The target is an adenylate/guanylate cyclase domain-containing protein from the Terrabacteria group, or possibly one domain of it.

Target sequence: MRSREELRSALHAESRPTGSRKALMFTDLAGSTSLVEAIGDAAWHDLSAWLDGEMRRCFHEHNGREVDHAGDGFFVVFDAAGDAIGCASTIQRRLSNHRRLHGYAPQVRIGIHFGDVQGSDSAVRGAAVHRAARLCAAARADAILASREALEASGRSIIGLQKFTLKGIKEPVEAAEVTWEA

Starting minibinder, 66 residues: DPIFFAALGRPSDLREARDARTWLIVARDNSPETVERARRLASEYGLAEPRVYQLSPNRWIYVFRR

A model of the two together, with the target as the first chain:
Amino acid sequence: MRSREELRSALHAESRPTGSRKALMFTDLAGSTSLVEAIGDAAWHDLSAWLDGEMRRCFHEHNGREVDHAGDGFFVVFDAAGDAIGCASTIQRRLSNHRRLHGYAPQVRIGIHFGDVQGSDSAVRGAAVHRAARLCAAARADAILASREALEASGRSIIGLQKFTLKGIKEPVEAAEVTWEA
Amino acid sequence: DPIFFAALGRPSDLREARDARTWLIVARDNSPETVERARRLASEYGLAEPRVYQLSPNRWIYVFRR
């Protein structure tokens, strides 16, 4: 009879498929350069640390796994597209609430795609990763731009799809802004 | 938290700010009266002279550090 630990190990091995579908979220700060120059590196470090903490709490709450944090942005992976969109919506709502209460919050743009990827959670690769990153770069400040694939996988109503010609991607990507204001 | 946020002219509990080494205060303008209010905050809490940045036509931030 197998031990509980042996069963867990076998289940983990069997649940790591070769190539899997994941929700991929990129975040980026909009328009930060002039602010950093004005307030100085030390104050910017404290502001960034606060923002990173708020972002990471949202990732944890929505089963997101942080893959990378470079500069002012994050790359986060989710098993479920609904969790990625929920996470992004919560981020934007919390920053909006902070802006209302205290007069200021950093502006974040978010891109989400759902697609096939390779590798582990710590080293995710594939064309889907680039698609998510390019969607983030195309998003407006305070916006969530989600691909059709992400919206479909999440079960959300799809309203306002547009085609985006994204650098380095042959085919136009269909995506829509996710409404996050309550 | 290493940073405290407030909006000038709104209620805030400055006791919540006592451990923050960075204060970010938002105001509607940079009039002499507004600058003087920000400086009084700095002097009352031993904070350095603020750095100032205009976010938009009617939104200014004053950033103080310990």

The site spans two mostly helical stretches of the target, Ser34 to Trp50 and His98 to Tyr104, which the binder meets chiefly with four strands. Every effect described here comes from how a computer model rates the interface it predicts, so neither structures nor outcomes are measured. Each design is compared with the parent sequence, the best one so far.

The first design has tryptophan in place of the binder's Phe5 and aspartate in place of its Arg59. Phe5 rests against the target's Leu47, Trp50, His98 and His102, while Arg59 only grazes Gly103. The pair is expected to hurt badly. The model finds no reliable pose; the larger ring may not fit, though the charge reversal could also be responsible.

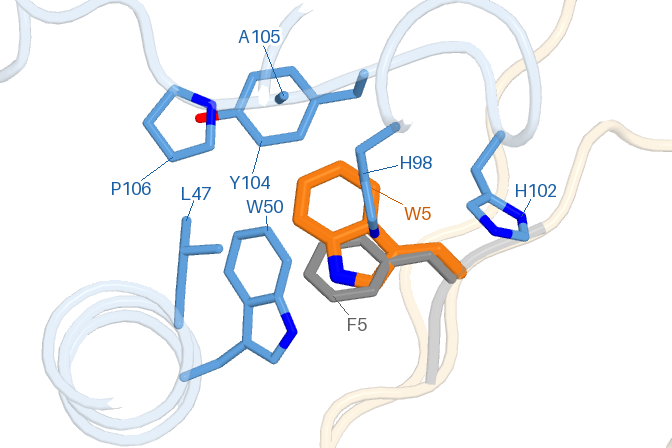
Tryptophan in place of Phe5, overlaid on the parent's pose near Leu47, Trp50, His98 and His102, with the old side chain gray, the new one orange and target residues blue. The close-ups each come from a single predicted structure, whose polar contacts are dashed; the text goes by what most predictions agree on, which may be fewer bonds.

Next comes isoleucine in place of Ala6, a first-strand residue that just brushes the target's His102. The predicted loss is large. The binder cannot be placed with confidence, which so slight a contact does not explain.

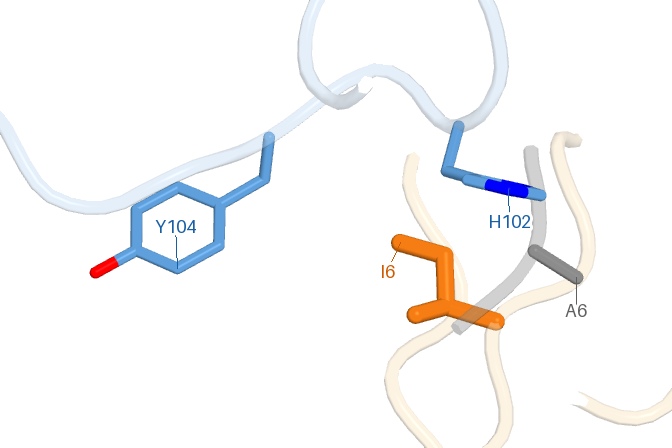
Isoleucine in place of Ala6, overlaid on the parent's pose near the target's His102 and Tyr104.

Another design puts isoleucine in place of Val26, which lies against the target's Gly103 and Tyr104, and asparagine in place of Arg65. That arginine touches Ala42 and Ala43, hydrogen-bonds to the Ala42 backbone and forms a salt bridge with Asp46. Together they are expected to hurt considerably. Ile26 keeps both contacts, but Asn65 scarcely reaches the alanines, and the binder's Arg21 and Tyr53 lose packing on Asp46 and Ser34, respectively. The missing salt bridge is a plausible cause, though it is not isolated.

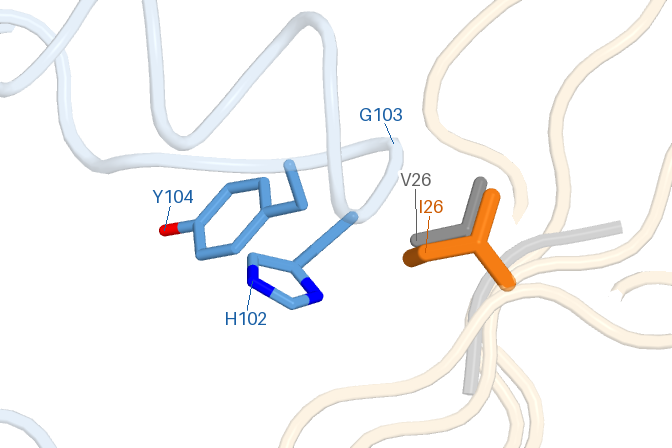
Isoleucine in place of Val26, beside the target's Gly103 and Tyr104.

Now consider lysine in place of Ala7, a first-strand residue touching the target's His102. This is a predicted gain. Lys7 lies along His102 and Gly103 and hydrogen-bonds to the backbone of Arg100, while the binder's Arg10 loses its own bond there. Helix ends expose carbonyl oxygens, which probably suit a long, positively charged donor. This design becomes the parent sequence.

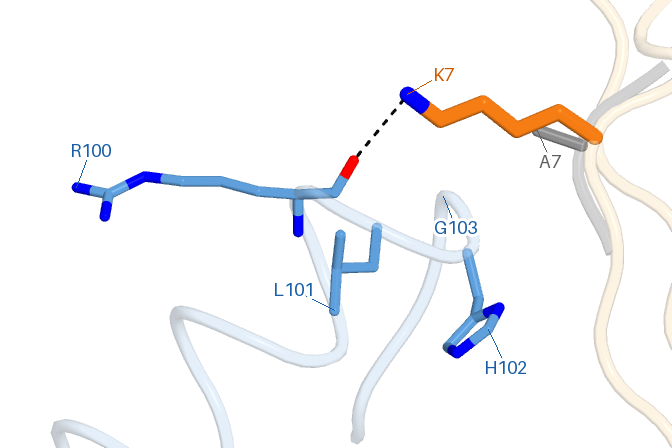
Lysine in place of Ala7, with the target's Arg100, His102 and Gly103.

The binder's Ile3 nestles against the target's Asp46, Leu47 and Trp50. With arginine in place of Ile3, the predicted loss is severe. No dependable pose emerges, perhaps because a charged group is a poor partner for leucine and tryptophan, even with an aspartate nearby.

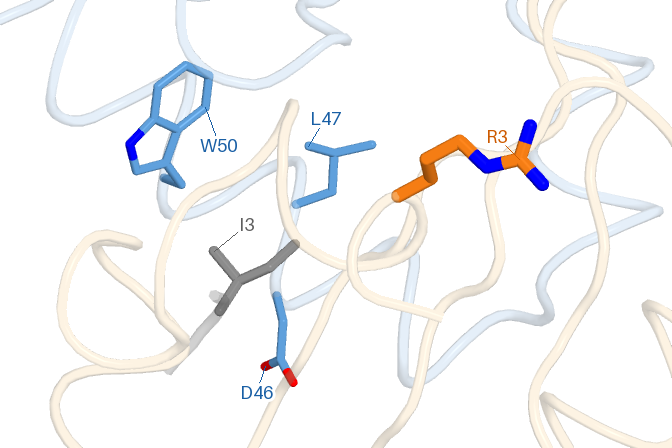
Arginine in place of Ile3, overlaid on the parent's pose by the target's Asp46, Leu47 and Trp50.

Glutamate in place of Pro2 alters a loop residue that leans on the target's Asp46. It is expected to hurt greatly. The binder's position becomes uncertain, possibly from losing proline's rigidity, with repulsion between the two acids as an added cost.

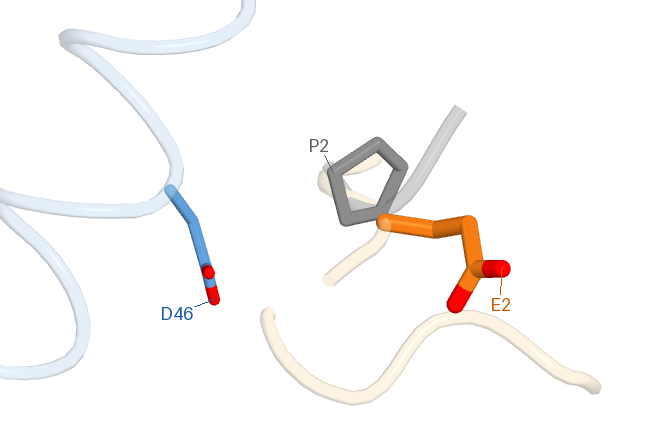
Glutamate in place of Pro2, beside the target's Asp46.

Tyrosine in place of Ile3 brings an aromatic ring to the spot against the target's Asp46, Leu47 and Trp50. A large predicted loss follows, with no trustworthy pose. Tyrosine and arginine are both longer and more polar than isoleucine, suggesting that the spot suits a compact hydrocarbon.

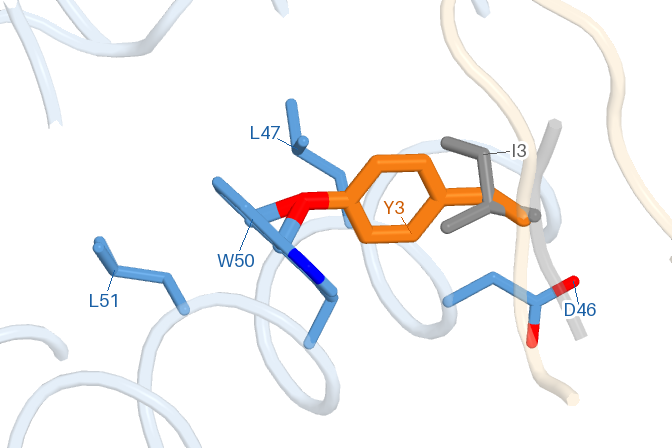
Tyrosine in place of Ile3, among the target's Asp46, Leu47 and Trp50.

In the current parent sequence, Phe5 touches the target's Tyr104 as well as Leu47, Trp50, His98 and His102. Tyrosine in place of Phe5 adds only a hydroxyl, yet it is expected to hurt sharply. The model cannot settle on a pose. This pocket may have neither room nor a hydrogen-bond partner for the extra group.

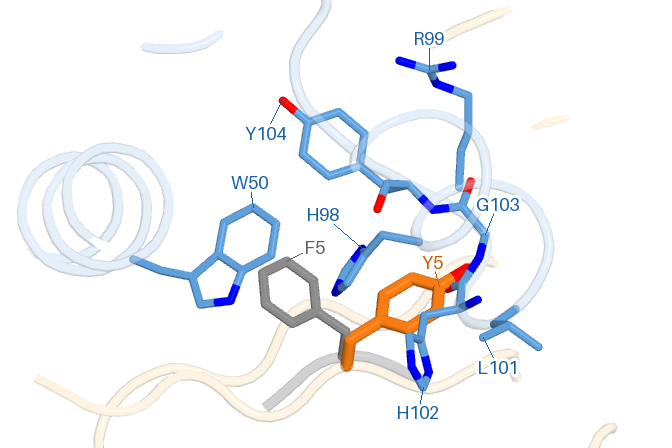
Tyrosine in place of Phe5, overlaid on the parent's pose near the target's Trp50, His98, His102 and Tyr104.

On the second strand, Thr22 sits against the target's Ala43 and Asp46 and hydrogen-bonds to the latter. Phenylalanine in place of Thr22 gives a heavy predicted loss. The pose is unreliable, probably because the ring cannot supply that bond and crowds the helix.

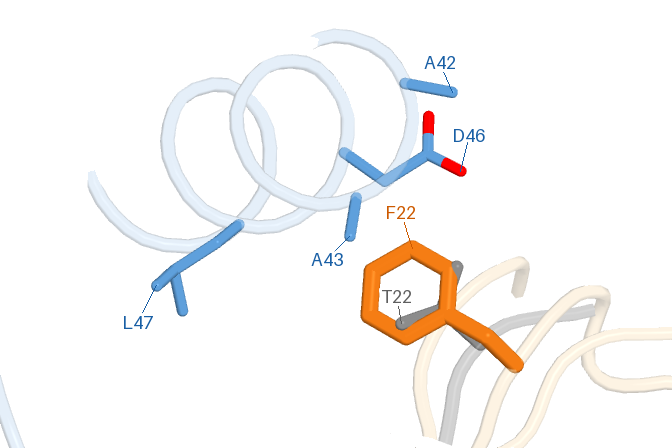
Phenylalanine in place of Thr22, by the target's Ala43 and Asp46.

The following design combines valine in place of Leu24, which contacts the target's Tyr104, with tyrosine in place of Arg65, which lies over Ala42 and Ala43 and pairs with Asp46. The predicted loss is large, and no credible pose remains. Valine has less reach and tyrosine lacks the positive charge, so either could be the cause.

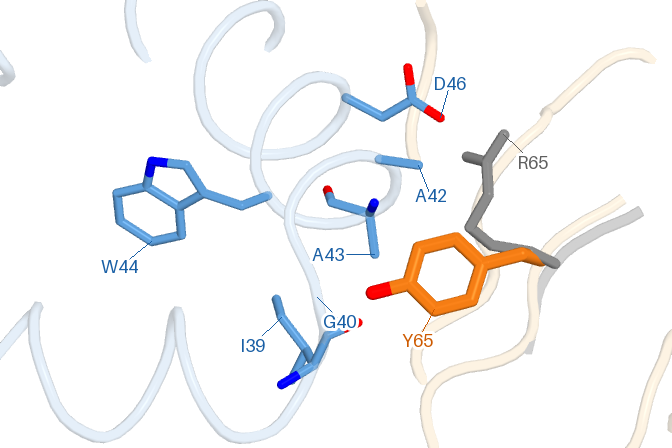
Tyrosine in place of Arg65, overlaid on the parent's pose near the target's Ala42, Ala43 and Asp46.

Valine in place of Pro2 sets an uncharged side chain beside the target's Asp46, where the proline rests. This is expected to hurt a great deal, and the placement is again uncertain. Charge therefore cannot explain both results at this position; proline's restraint of the backbone is the likelier common factor.

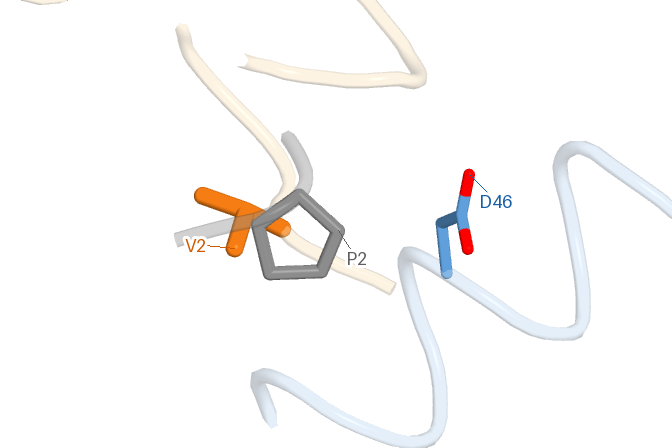
Valine in place of Pro2, overlaid on the parent's pose beside the target's Asp46.

Isoleucine in place of Ala6, at the fringe of the target's His102, is now joined by phenylalanine in place of Tyr53, a third-strand residue covering Ser34, Leu35 and Ala38. The result is a predicted loss. Both new residues keep the old contacts, although the binder's Phe5 loses touch with Tyr104. That shift may matter, but neither replacement can be singled out.

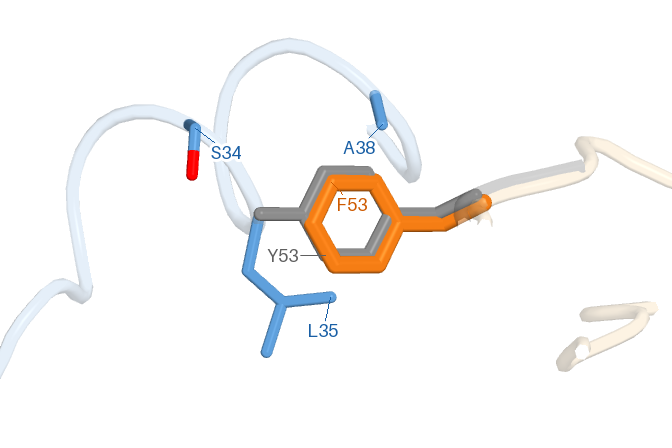
Phenylalanine in place of Tyr53, against the target's Ser34, Leu35 and Ala38.

Take next alanine in place of Val26 and histidine in place of Tyr53. The valine touches the target's Gly103 and Tyr104, and the tyrosine touches Ser34, Leu35 and Ala38. The combination is expected to help. Ala26 retains only Gly103, and His53 only Ala38. The binder's Ile61 now meets Tyr104, while its Arg59 loses a hydrogen bond to the Gly103 backbone and approaches the like-charged Arg99. Smaller side chains may let the sheet settle differently, but the contacts do not clearly explain the gain. Both replacements join Lys7 in the parent sequence.

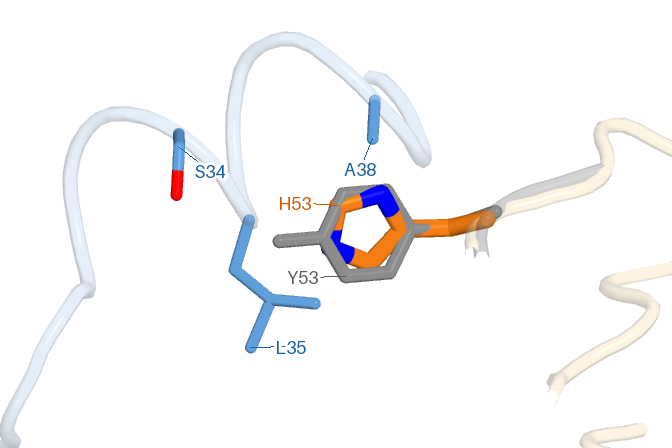
Histidine in place of Tyr53, near the target's Ser34, Leu35 and Ala38.

A further design has methionine in place of Ala26, which touches the target's Gly103, and alanine in place of Arg65, the partner of Ala42, Ala43 and Asp46. These are expected to hurt. Met26 reaches Tyr104 as well as Gly103, but Ala65 makes no lasting contact and the binder's Phe5 comes away from His102. The lost salt bridge and the added bulk are both possible causes.

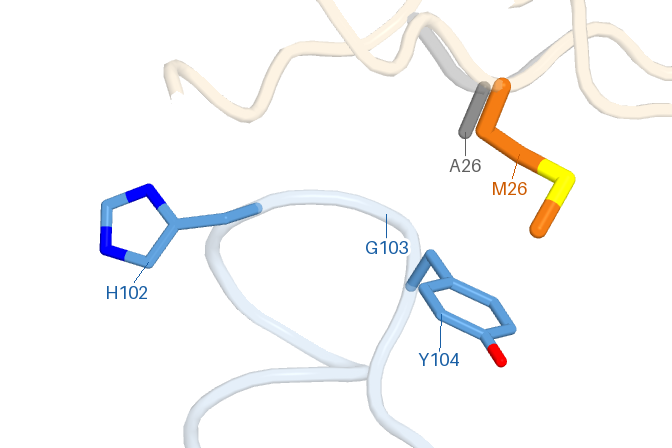
Methionine in place of Ala26, beside the target's Gly103 and Tyr104.

Alanine in place of Lys7 and valine in place of Ala26 restore two starting residues. In the parent sequence both positions touch the target's Gly103, and Lys7 also lies on His102 and bonds to the Arg100 backbone. The predicted loss is large. Ala7 only skims His102, and Val26 regains Tyr104 as the binder's Ile61 loses it. The binder's Arg21 stops packing on Asp46, while its Arg10 and Arg59 gain hydrogen bonds to the backbones of Leu101 and Gly103. His53 alone evidently cannot sustain the gain, so Lys7, Ala26 or both probably matter.

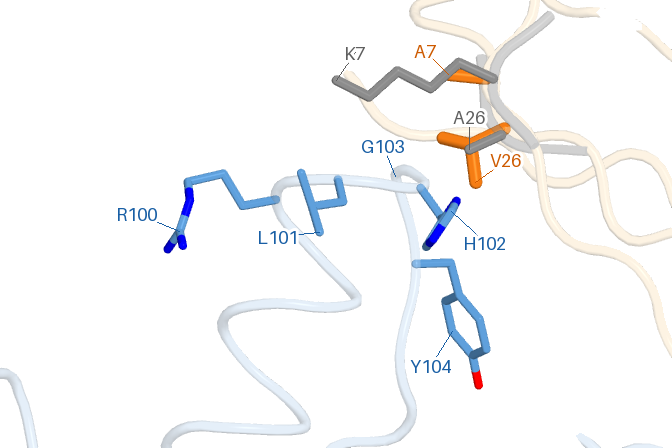
Alanine in place of Lys7 and valine in place of Ala26, along the target's Arg100 to Tyr104.

Consider alanine in place of Phe5 together with asparagine in place of Leu24. Both old residues touch the target's Tyr104, and Phe5 also meets Leu47, Trp50, His98 and His102. This design is expected to hurt severely. No convincing pose is found, probably because so much nonpolar surface disappears, though the two effects cannot be separated.

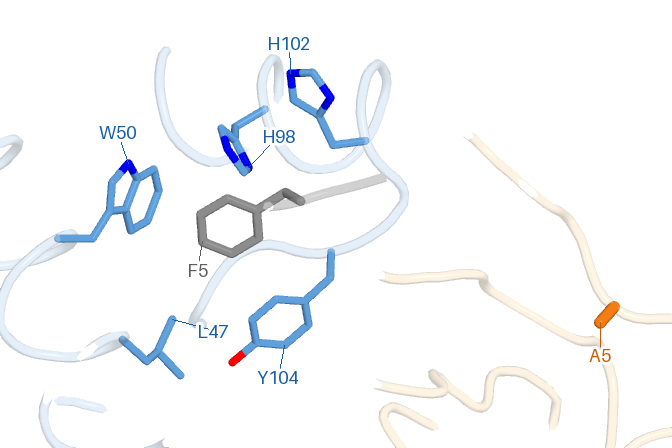
Alanine in place of Phe5, overlaid on the parent's pose among the target's Leu47, Trp50, His98, His102 and Tyr104.

The best design overall carries Lys7, Ala26 and His53. It is a predicted gain over the start, and its interface is modelled with confidence.

Final sequence: DPIFFAKLGRPSDLREARDARTWLIAARDNSPETVERARRLASEYGLAEPRVHQLSPNRWIYVFRR

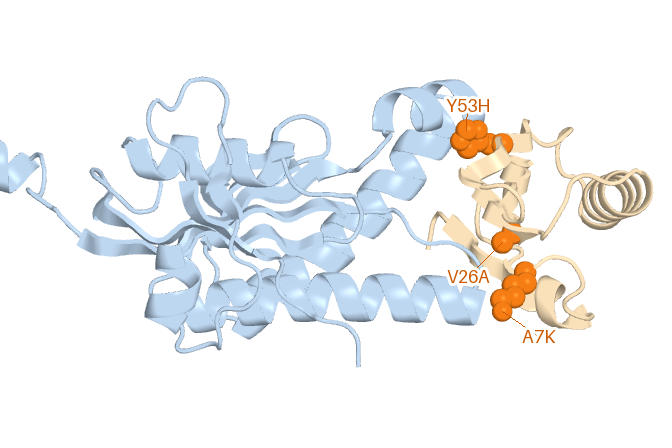
The final complex, with the target pale blue, the binder pale orange and side chains that differ from the start as orange spheres.

Against this target, the predictions favor a closely fitted nonpolar center: the binder's Ile3 and Phe5 on the target's Leu47 and Trp50, with Phe5, Leu24, Leu55 and Ile61 around Tyr104. They favor proline at binder position 2 and polar partners for the target's Asp46, namely a small hydrogen-bond donor at 22 and arginines at 21 and 65. Lysine at 7, reaching the target's Arg100 backbone, is the one gain traced to a single replacement. The smaller Ala26 and His53 are favored as a pair.

The predictions argue against larger or more polar side chains at binder positions 3 and 5, a bulky ring at 22, and giving up Pro2. Isoleucine at 6 and the removal of Leu24 or Arg65 also appear only in designs with predicted losses, although the last two always come with another replacement.